Changing a small helical binder against a TlpA family disulfide reductase

The target, a TlpA family protein disulfide reductase from Chromatiaceae: MAAESDALLTPLSDQPEAPDFELAGPDERIYRLADFTGQPLIVNFWATWCPPCRTEMPSMQRAWEQIEAEGIGMMAINVGEDAETVRAFLEQVPVSFPLPLDTDSKVTQRWPMRGLPTTFVVGPEGRLIYKATGEREWDDPALLEQVRALKTR

The starting binder, 81 residues long: SKRLEEARKMYEELKELMKSDPEKFKELFNKFFEVVKKELGLDDENRYFYMFQLFIAFLQSVKEGGSFEELMKLFKEAISQ

In silico complex, binder last:
């Protein structure tokens, strides 16, 4: 709790359009950015070899359990790994939000990040509103309030 | 150099592990990063940037014929930006 601040998510002043994607998850469902138009969307980028990525997953799940019914989306796009690898990870760290697979890392390379984990909050109109470099406690009320404030209603 | 030879050996092992044993891949990749970091004198403050770029370079090198030399070339280019 000592690292808590009023600006847990960093605003992106230029609010660029979120780069498009169409990615299969390990469950073979297809996830598209456009499927989330009209609501805020938390987009995390991660890999199984990334210790802080793993560390934040439980708090992401706790956040998801709160916000799923509120019309706020969440997903964690896996960087460069296959479905079998992600399924094995899920046996150790169960989460229920989508985990689309960016197996060739092409989506990852179009999003403005420098390392993992990096999380973006996409606004209801498809723009990158916030960025978080490094891990967070995603169920922190102050953090979730920043995301909830983006809801149009 | 001795560290480069060690890293090359790890690279070949990582290629085999990527599909056969993801848990061992993860462990070896972290060790591989530490060896490369020491060889190139990379600071720990930018650790996650370097690990990310190294992983991206790894994926691309495997697609381009799977050589350690190609990985190191791609990685060095990526971090010199």
């Amino acid at each position: 709790m000592a690292a808590e601040s009023d600006a847990l998510l960093t605003p992106l002043s230029d609010q660029p359009e979120a780069p498009d994607f169409e990615l299969a998850g390990p469950d073979e469902r297809i996830y598209r950015l456009a499927d989330f138009t009209g609501q805020p969307l938390i987009v995390n980028f991660w890999a199984t070899w990334c210790p802080p990525c793993r560390t934040e997953m439980p708090s992401m799940q706790r956040a998801w359990e709160q916000i799923e019914a509120e019309g706020i989306g969440m997903m964690a796009i896996n960087v460069g790994e296959d479905a079998e690898t992600v399924r094995a990870f899920l046996e150790q760290v169960p989460v229920s939000f989508p985990l689309p697979l960016d197996t060739d890392s092409k989506v990852t390379q179009r999003w403005p990040m420098r390392g993992l984990p990096t999380t973006f909050v996409v606004g209801p109109e498809g723009r990158l509103i916030y960025k978080a470099t490094g891990e967070r406690e995603w169920d922190d009320p102050a953090l979730l309030e920043q995301v909830r404030a983006l809801k149009t209603r | 150099s001795k560290r480069l030879e060690e890293a090359r050996k790890m690279y070949e092992e990582l290629k085999e592990l990527m599909k056969s044993d993801p848990e061992k891949f993860k462990e070896l990749f972290n060790k591989f990063f530490e060896v490369v970091k020491k060889e190139l004198g990379l600071d720990d403050e930018n650790r996650y940037f370097y690990m990310f770029q190294l992983f991206i370079a790894f994926l691309q090198s495997v697609k381009e014929g799977g050589s350690f030399e190609e990985l190191m070339k791609l990685f060095k280019e990526a971090i010199s930006q």

The target site centres on loops carrying T48 and W49, G80 and E81, and M113 through L116. Around them lie helical residues, including P51, P52, R54, T85 and Q92, and the strand residue V79. The binder faces this surface with its second and third helices.

All structures and binding outcomes here are computed estimates, and none has been measured. Each variant is compared with the parent sequence, meaning the best design so far.

1. Binder F52, on helix 3, lies against target T108 and M113 through L116. Is F52L predicted to weaken or strengthen binding? It weakens it greatly. The variant has no reliable docked position. Leucine is hydrophobic but smaller, and this parent probably depends on the broad contact that the ring provides.

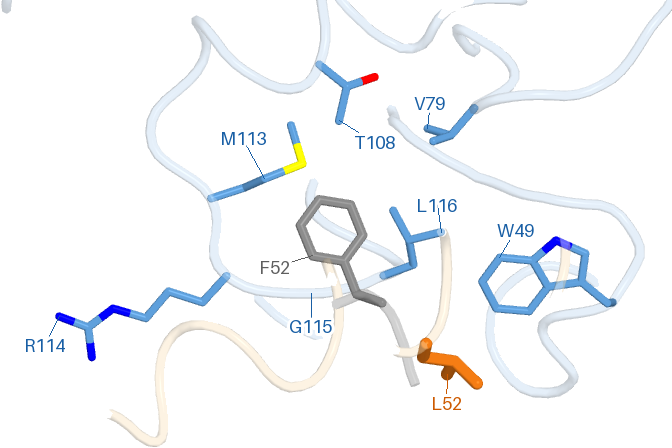
F52L beside target W49, V79, T108 and M113 through L116, with the old side chain gray, the new one orange and target residues blue. Each close-up shows one of several predicted models, with close polar atoms joined by dashes; only those that persist from model to model count as bonds in the text.

2. Binder F29 rests on target W49, and binder F55 on target W49, V79 and G80. With F29Y and F55H together, is the binder expected to hold on any differently? Yes, it loses hold. The model cannot place it with confidence. Both changes bring polar groups into a hydrophobic contact, but their effects cannot be separated here.

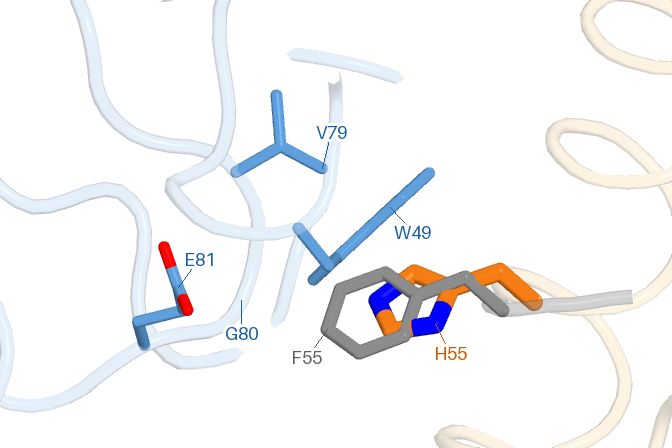
F55H near target W49, V79, G80 and E81.

3. Would F55H alone, at that same contact with target W49, V79 and G80, be worth keeping? No, predicted binding declines. The docking is again uncertain, so F29Y is not needed for a loss. Histidine's smaller, more polar ring probably suits this patch less well.

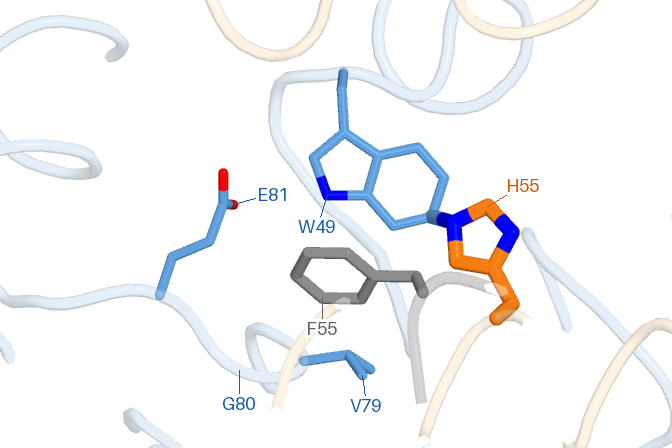
The single change F55H beside target W49, V79, G80 and E81.

4. Binder K26, on helix 2, touches target T48 and W49 and sits near the positive charge of target R54. Does K26A weaken or strengthen modelled binding? It strengthens it greatly. Alanine still touches target W49, and binder E23 gains a hydrogen bond to target Q92. Removing the lysine probably relieves charge repulsion and may let the helix settle closer. K26A joins the parent sequence.

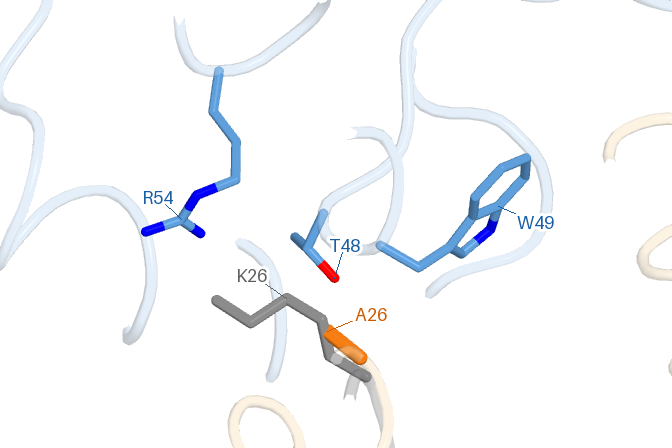
K26A with target T48, W49 and R54.

5. Binder E23 makes that hydrogen bond to target Q92, while binder F49 leans on target R114. If we swap in E23L and F49L, does the predicted hold change? Yes, it slips. Binder L49 still meets target R114, but L23 only grazes target Q92. The lost hydrogen bond is a plausible cause, though neither change is tested alone.

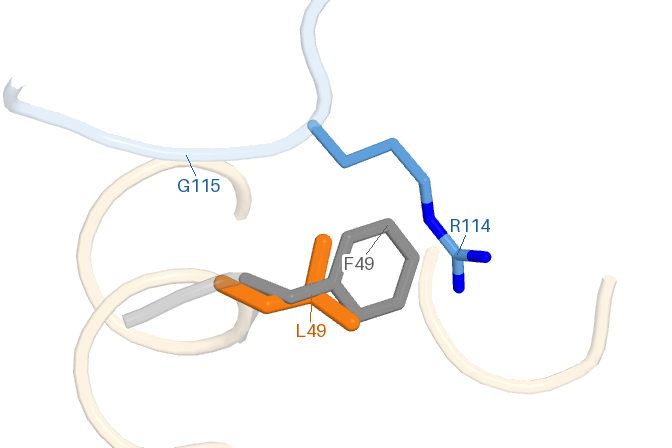
F49L next to target R114 and G115.

6. Binder N30 hydrogen-bonds to the backbone of target W49. Would N30F be worth adopting? No, predicted binding falls sharply. The new ring lies against target P51, but its side chain cannot make the hydrogen bond. That contact apparently does not repay leaving a backbone group without its polar partner.

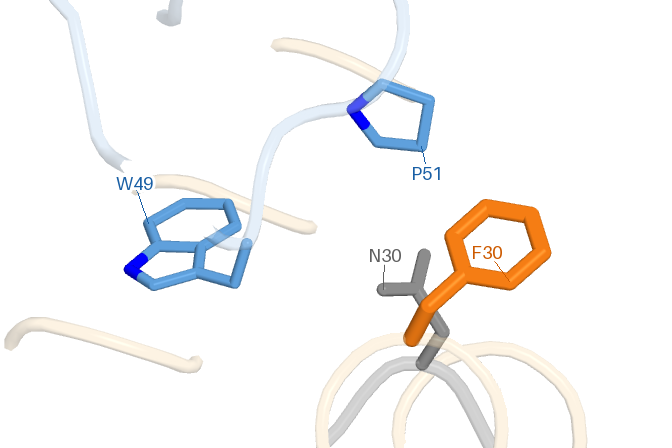
N30F beside target W49 and P51.

7. Binder F52 covers target T108 and the M113 to L116 loop. Is F52Q expected to weaken or strengthen binding? It weakens it greatly. No dependable complex emerges. A flexible, polar amide is probably a poor partner for the nonpolar surface around target G115 and L116.

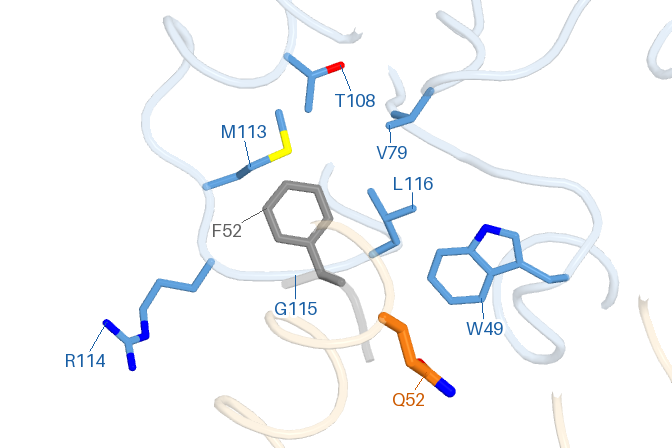
F52Q, with the variant laid onto the earlier design's pose, near target W49, V79, T108 and M113 through L116.

8. Binder P22, on helix 2, sits against target T85. With P22T, does the modelled binder hold on any differently? Yes, it holds less well. Threonine touches the same target residue, so the contacts do not explain the decline.

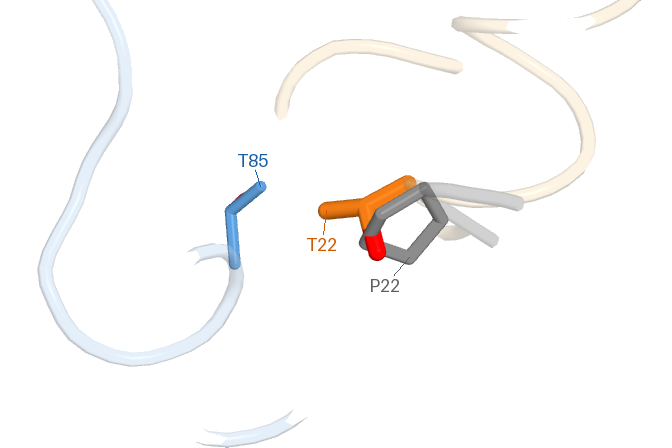
P22T next to target T85.

9. Binder A26 touches target W49, and binder F55 spans target W49, V79 and G80. Would A26Q with F55L be worth keeping? No, predicted binding drops steeply. The binder shifts: Q26 only brushes target W49 and P51, and L55 keeps just target W49. Binder P22 and F25 now meet that tryptophan and binder I56 reaches target S105, but binder P22 leaves target T85, F29 leaves the tryptophan and E23 loses its hydrogen bond. Extra bulk at 26, less at 55, or both may unseat the helices.

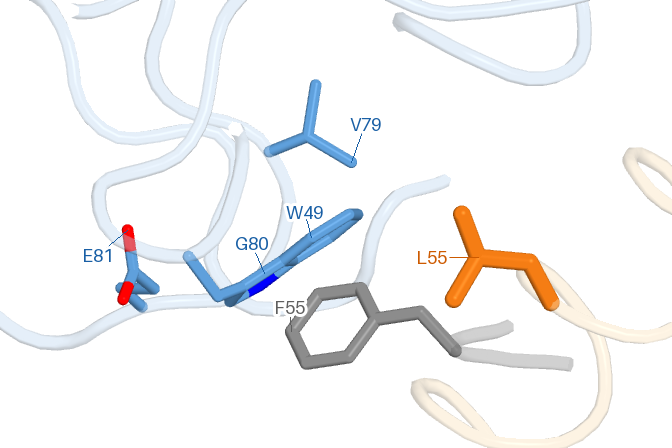
F55L with target W49, V79, G80 and E81.

10. Binder F52 reaches from target T108 across to L116. Does F52A weaken or strengthen computed binding? It weakens it greatly. Alanine keeps target G115 and L116 but loses T108, M113 and R114. A methyl group probably leaves too much of this surface uncovered.

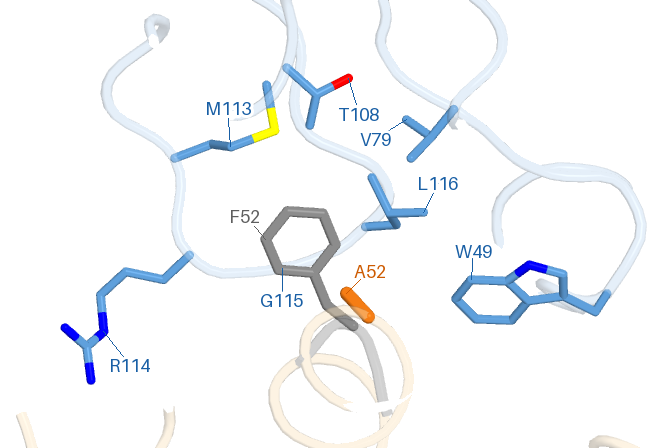
F52A among target W49, V79, T108 and M113 through L116.

11. Binder K63, on helix 3, makes only glancing contact with target D104. If we swap in K63P, is the hold expected to change? Yes, much of it is lost. The binder's placement becomes uncertain. Proline lacks the backbone hydrogen that a helix uses, so distortion of helix 3 is a likelier cause than the loss of so light a contact.

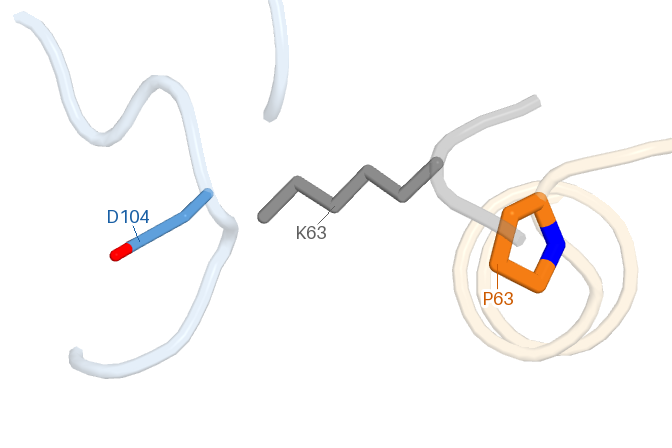
K63P near target D104.

12. Binder F49 lies along target R114, and binder F55 against target W49, V79 and G80. Would F49W with F55Y be worth adopting? No, predicted binding declines. The new tryptophan still meets target R114. The tyrosine keeps target W49 and V79 and hydrogen-bonds to the V79 backbone, but loses G80. Either larger side chain might fit less well, and an added hydrogen bond does not guarantee a gain.

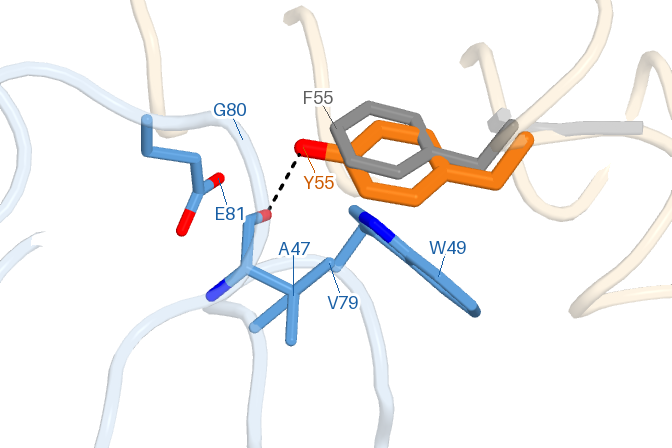
F55Y beside target A47, W49, V79, G80 and E81.

13. Binder K19, on helix 1, just grazes target E84. Is K19I predicted to weaken or strengthen binding? It weakens it. Isoleucine grazes the same residue, so the contacts say little. The lysine's charge may offer some attraction to this acidic edge of the target.

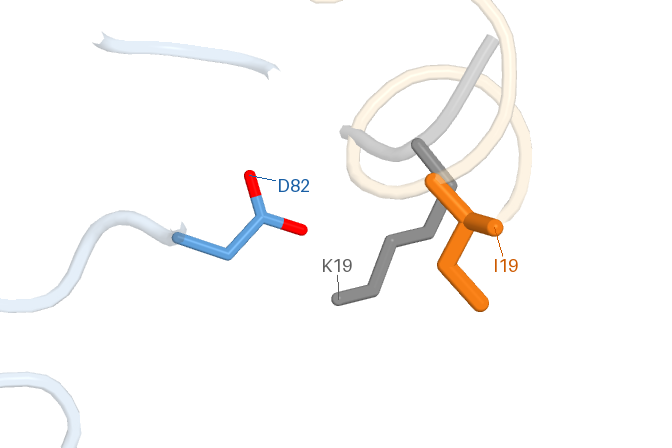
K19I near target D82.

14. Binder L59, on helix 3, rests against target G80. With L59Y, does the modelled hold differ? Yes, it is far weaker. The model finds no convincing way to dock the variant. Glycine lets a neighbour come close to the backbone, and tyrosine may be too long for that space.

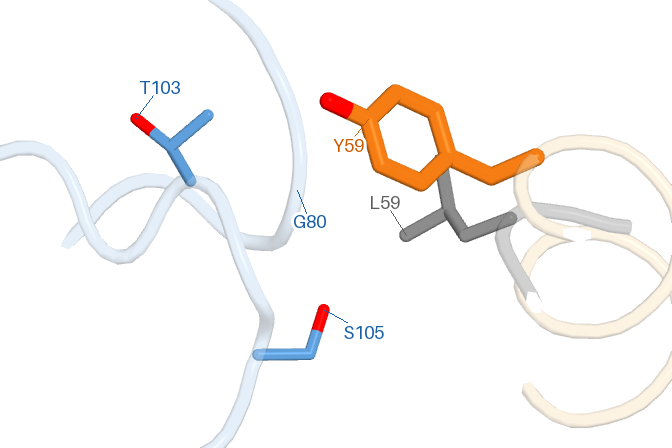
L59Y with target G80, T103 and S105.

15. Binder F49 lies against target R114. Would F49T be worth keeping? Yes, predicted binding improves. Threonine maintains the contact, so the partner is unchanged and the reason is uncertain. A small polar residue may sit more comfortably beside the charged arginine, and a ring is evidently not required. F49T joins K26A in the parent sequence.

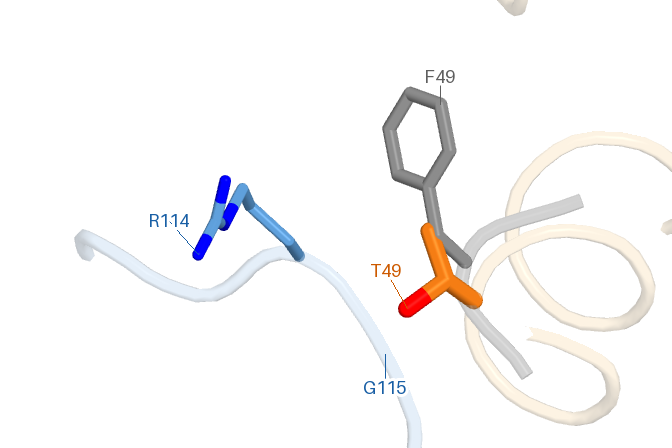
F49T beside target R114 and G115.

16. Binder F29, on helix 2, presses against target W49. Does F29M weaken or strengthen computed binding? It weakens it greatly. Methionine still touches the tryptophan, but its flexible chain probably supports the flat indole less well than a rigid ring does.

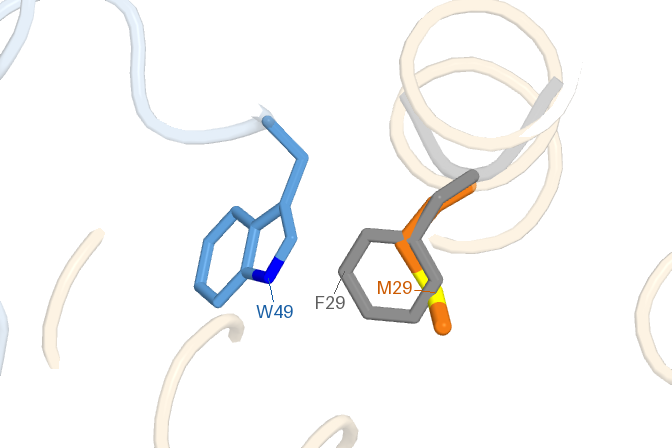
F29M against target W49.

17. Binder F25, also on helix 2, only skims target W49. If we swap in F25I, does the predicted hold change? Yes, it drops sharply. Isoleucine makes no consistent target contact, binder P22 loses target T85, and binder T49 loses target R114. Such scattered losses suggest that F25 helps hold the binder's helices in position.

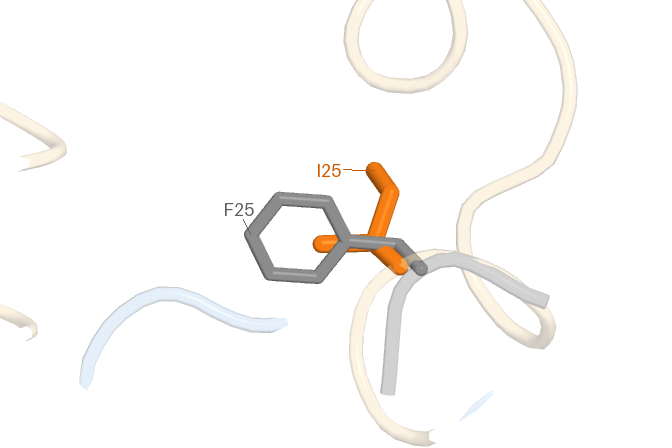
F25I, with the old binder laid onto the new pose and no target residue close enough to be drawn.

18. Binder Y48, on helix 3, sits against target P52. Would Y48W be worth adopting? Not especially, as predicted binding hardly changes. Tryptophan covers target P51 as well as P52, and binder L59 regains the contact with target G80 that had lapsed in the parent. Either ring seems adequate against proline, and the parent keeps Y48.

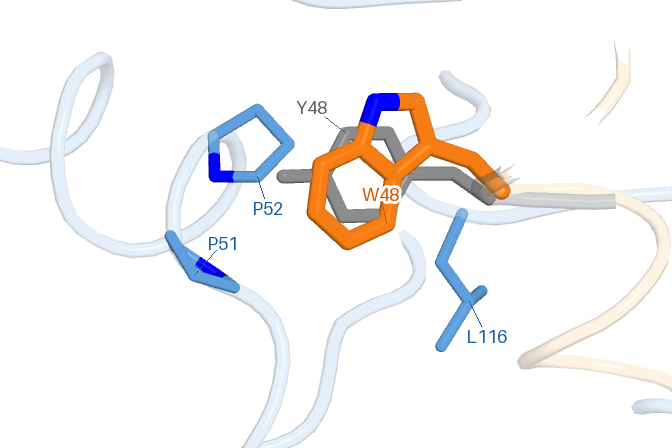
Y48W near target P51, P52 and L116.

19. Binder P22 touches target T85, and binder F52 covers target T108 and M113 through L116. Are P22Y and F52L together predicted to weaken or strengthen binding? They strengthen it. Y22 spreads across target T48, T85, A88 and F89, while L52 keeps only target G115 and L116. Binder I56 gains target Q109, and binder L59 meets target G80 again. F52L alone did much harm in the starting design, so the tyrosine's broad contact may compensate for it. However, P22Y is never tested alone, and the parent now also carries K26A and F49T. Both changes are kept.

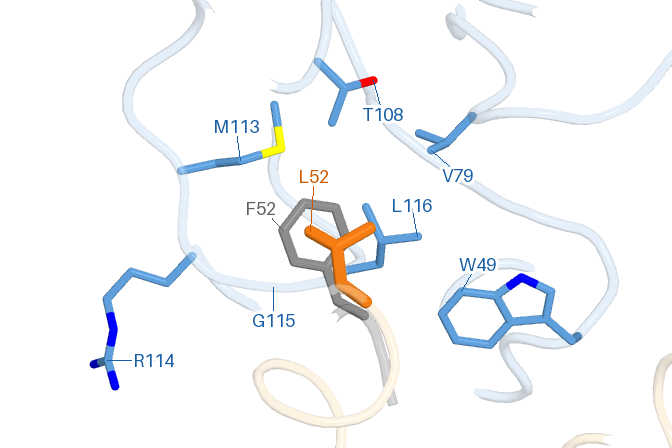
F52L with target W49, V79, T108 and M113 through L116.

The best design combines P22Y, K26A, F49T and F52L. Its modelled interface is confident, and its predicted binding is far better than that of the starting binder.

Its sequence: SKRLEEARKMYEELKELMKSDYEKFAELFNKFFEVVKKELGLDDENRYTYMLQLFIAFLQSVKEGGSFEELMKLFKEAISQ

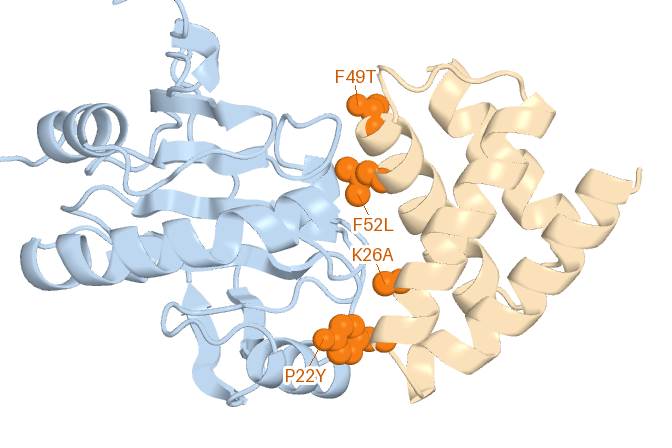
The whole final complex, with the target pale blue, the binder pale orange and side chains that differ from the start shown as orange spheres.

What does this target want from a binder? The predictions favor a close, largely hydrophobic fit around target W49, supplied by binder A26, F29, M51 and F55. They favor phenylalanine at 29 and 55, a small uncharged residue at 26 near target R54, and asparagine at 30 to hydrogen-bond with the tryptophan's backbone. Binder F25 appears to support this arrangement despite little direct contact.

Around that centre, they favor leucine at binder 59 against target G80, an aromatic ring at 48 against the target prolines, and threonine over phenylalanine at 49 beside target R114. Binder 52 appears to need a sizeable hydrophobic side chain on target G115 and L116. Leucine serves there only in the final combination, where tyrosine at 22 covers the patch around target T85 and F89.

The predictions argue against positive charge near target R54, histidine at binder 55, tyrosine at 59, proline at 63, and giving up the lysine at 19 or the hydrogen bond at 30. They also warn against shrinking 52 on its own, while showing that a change which fails in one sequence can be part of an improvement in another.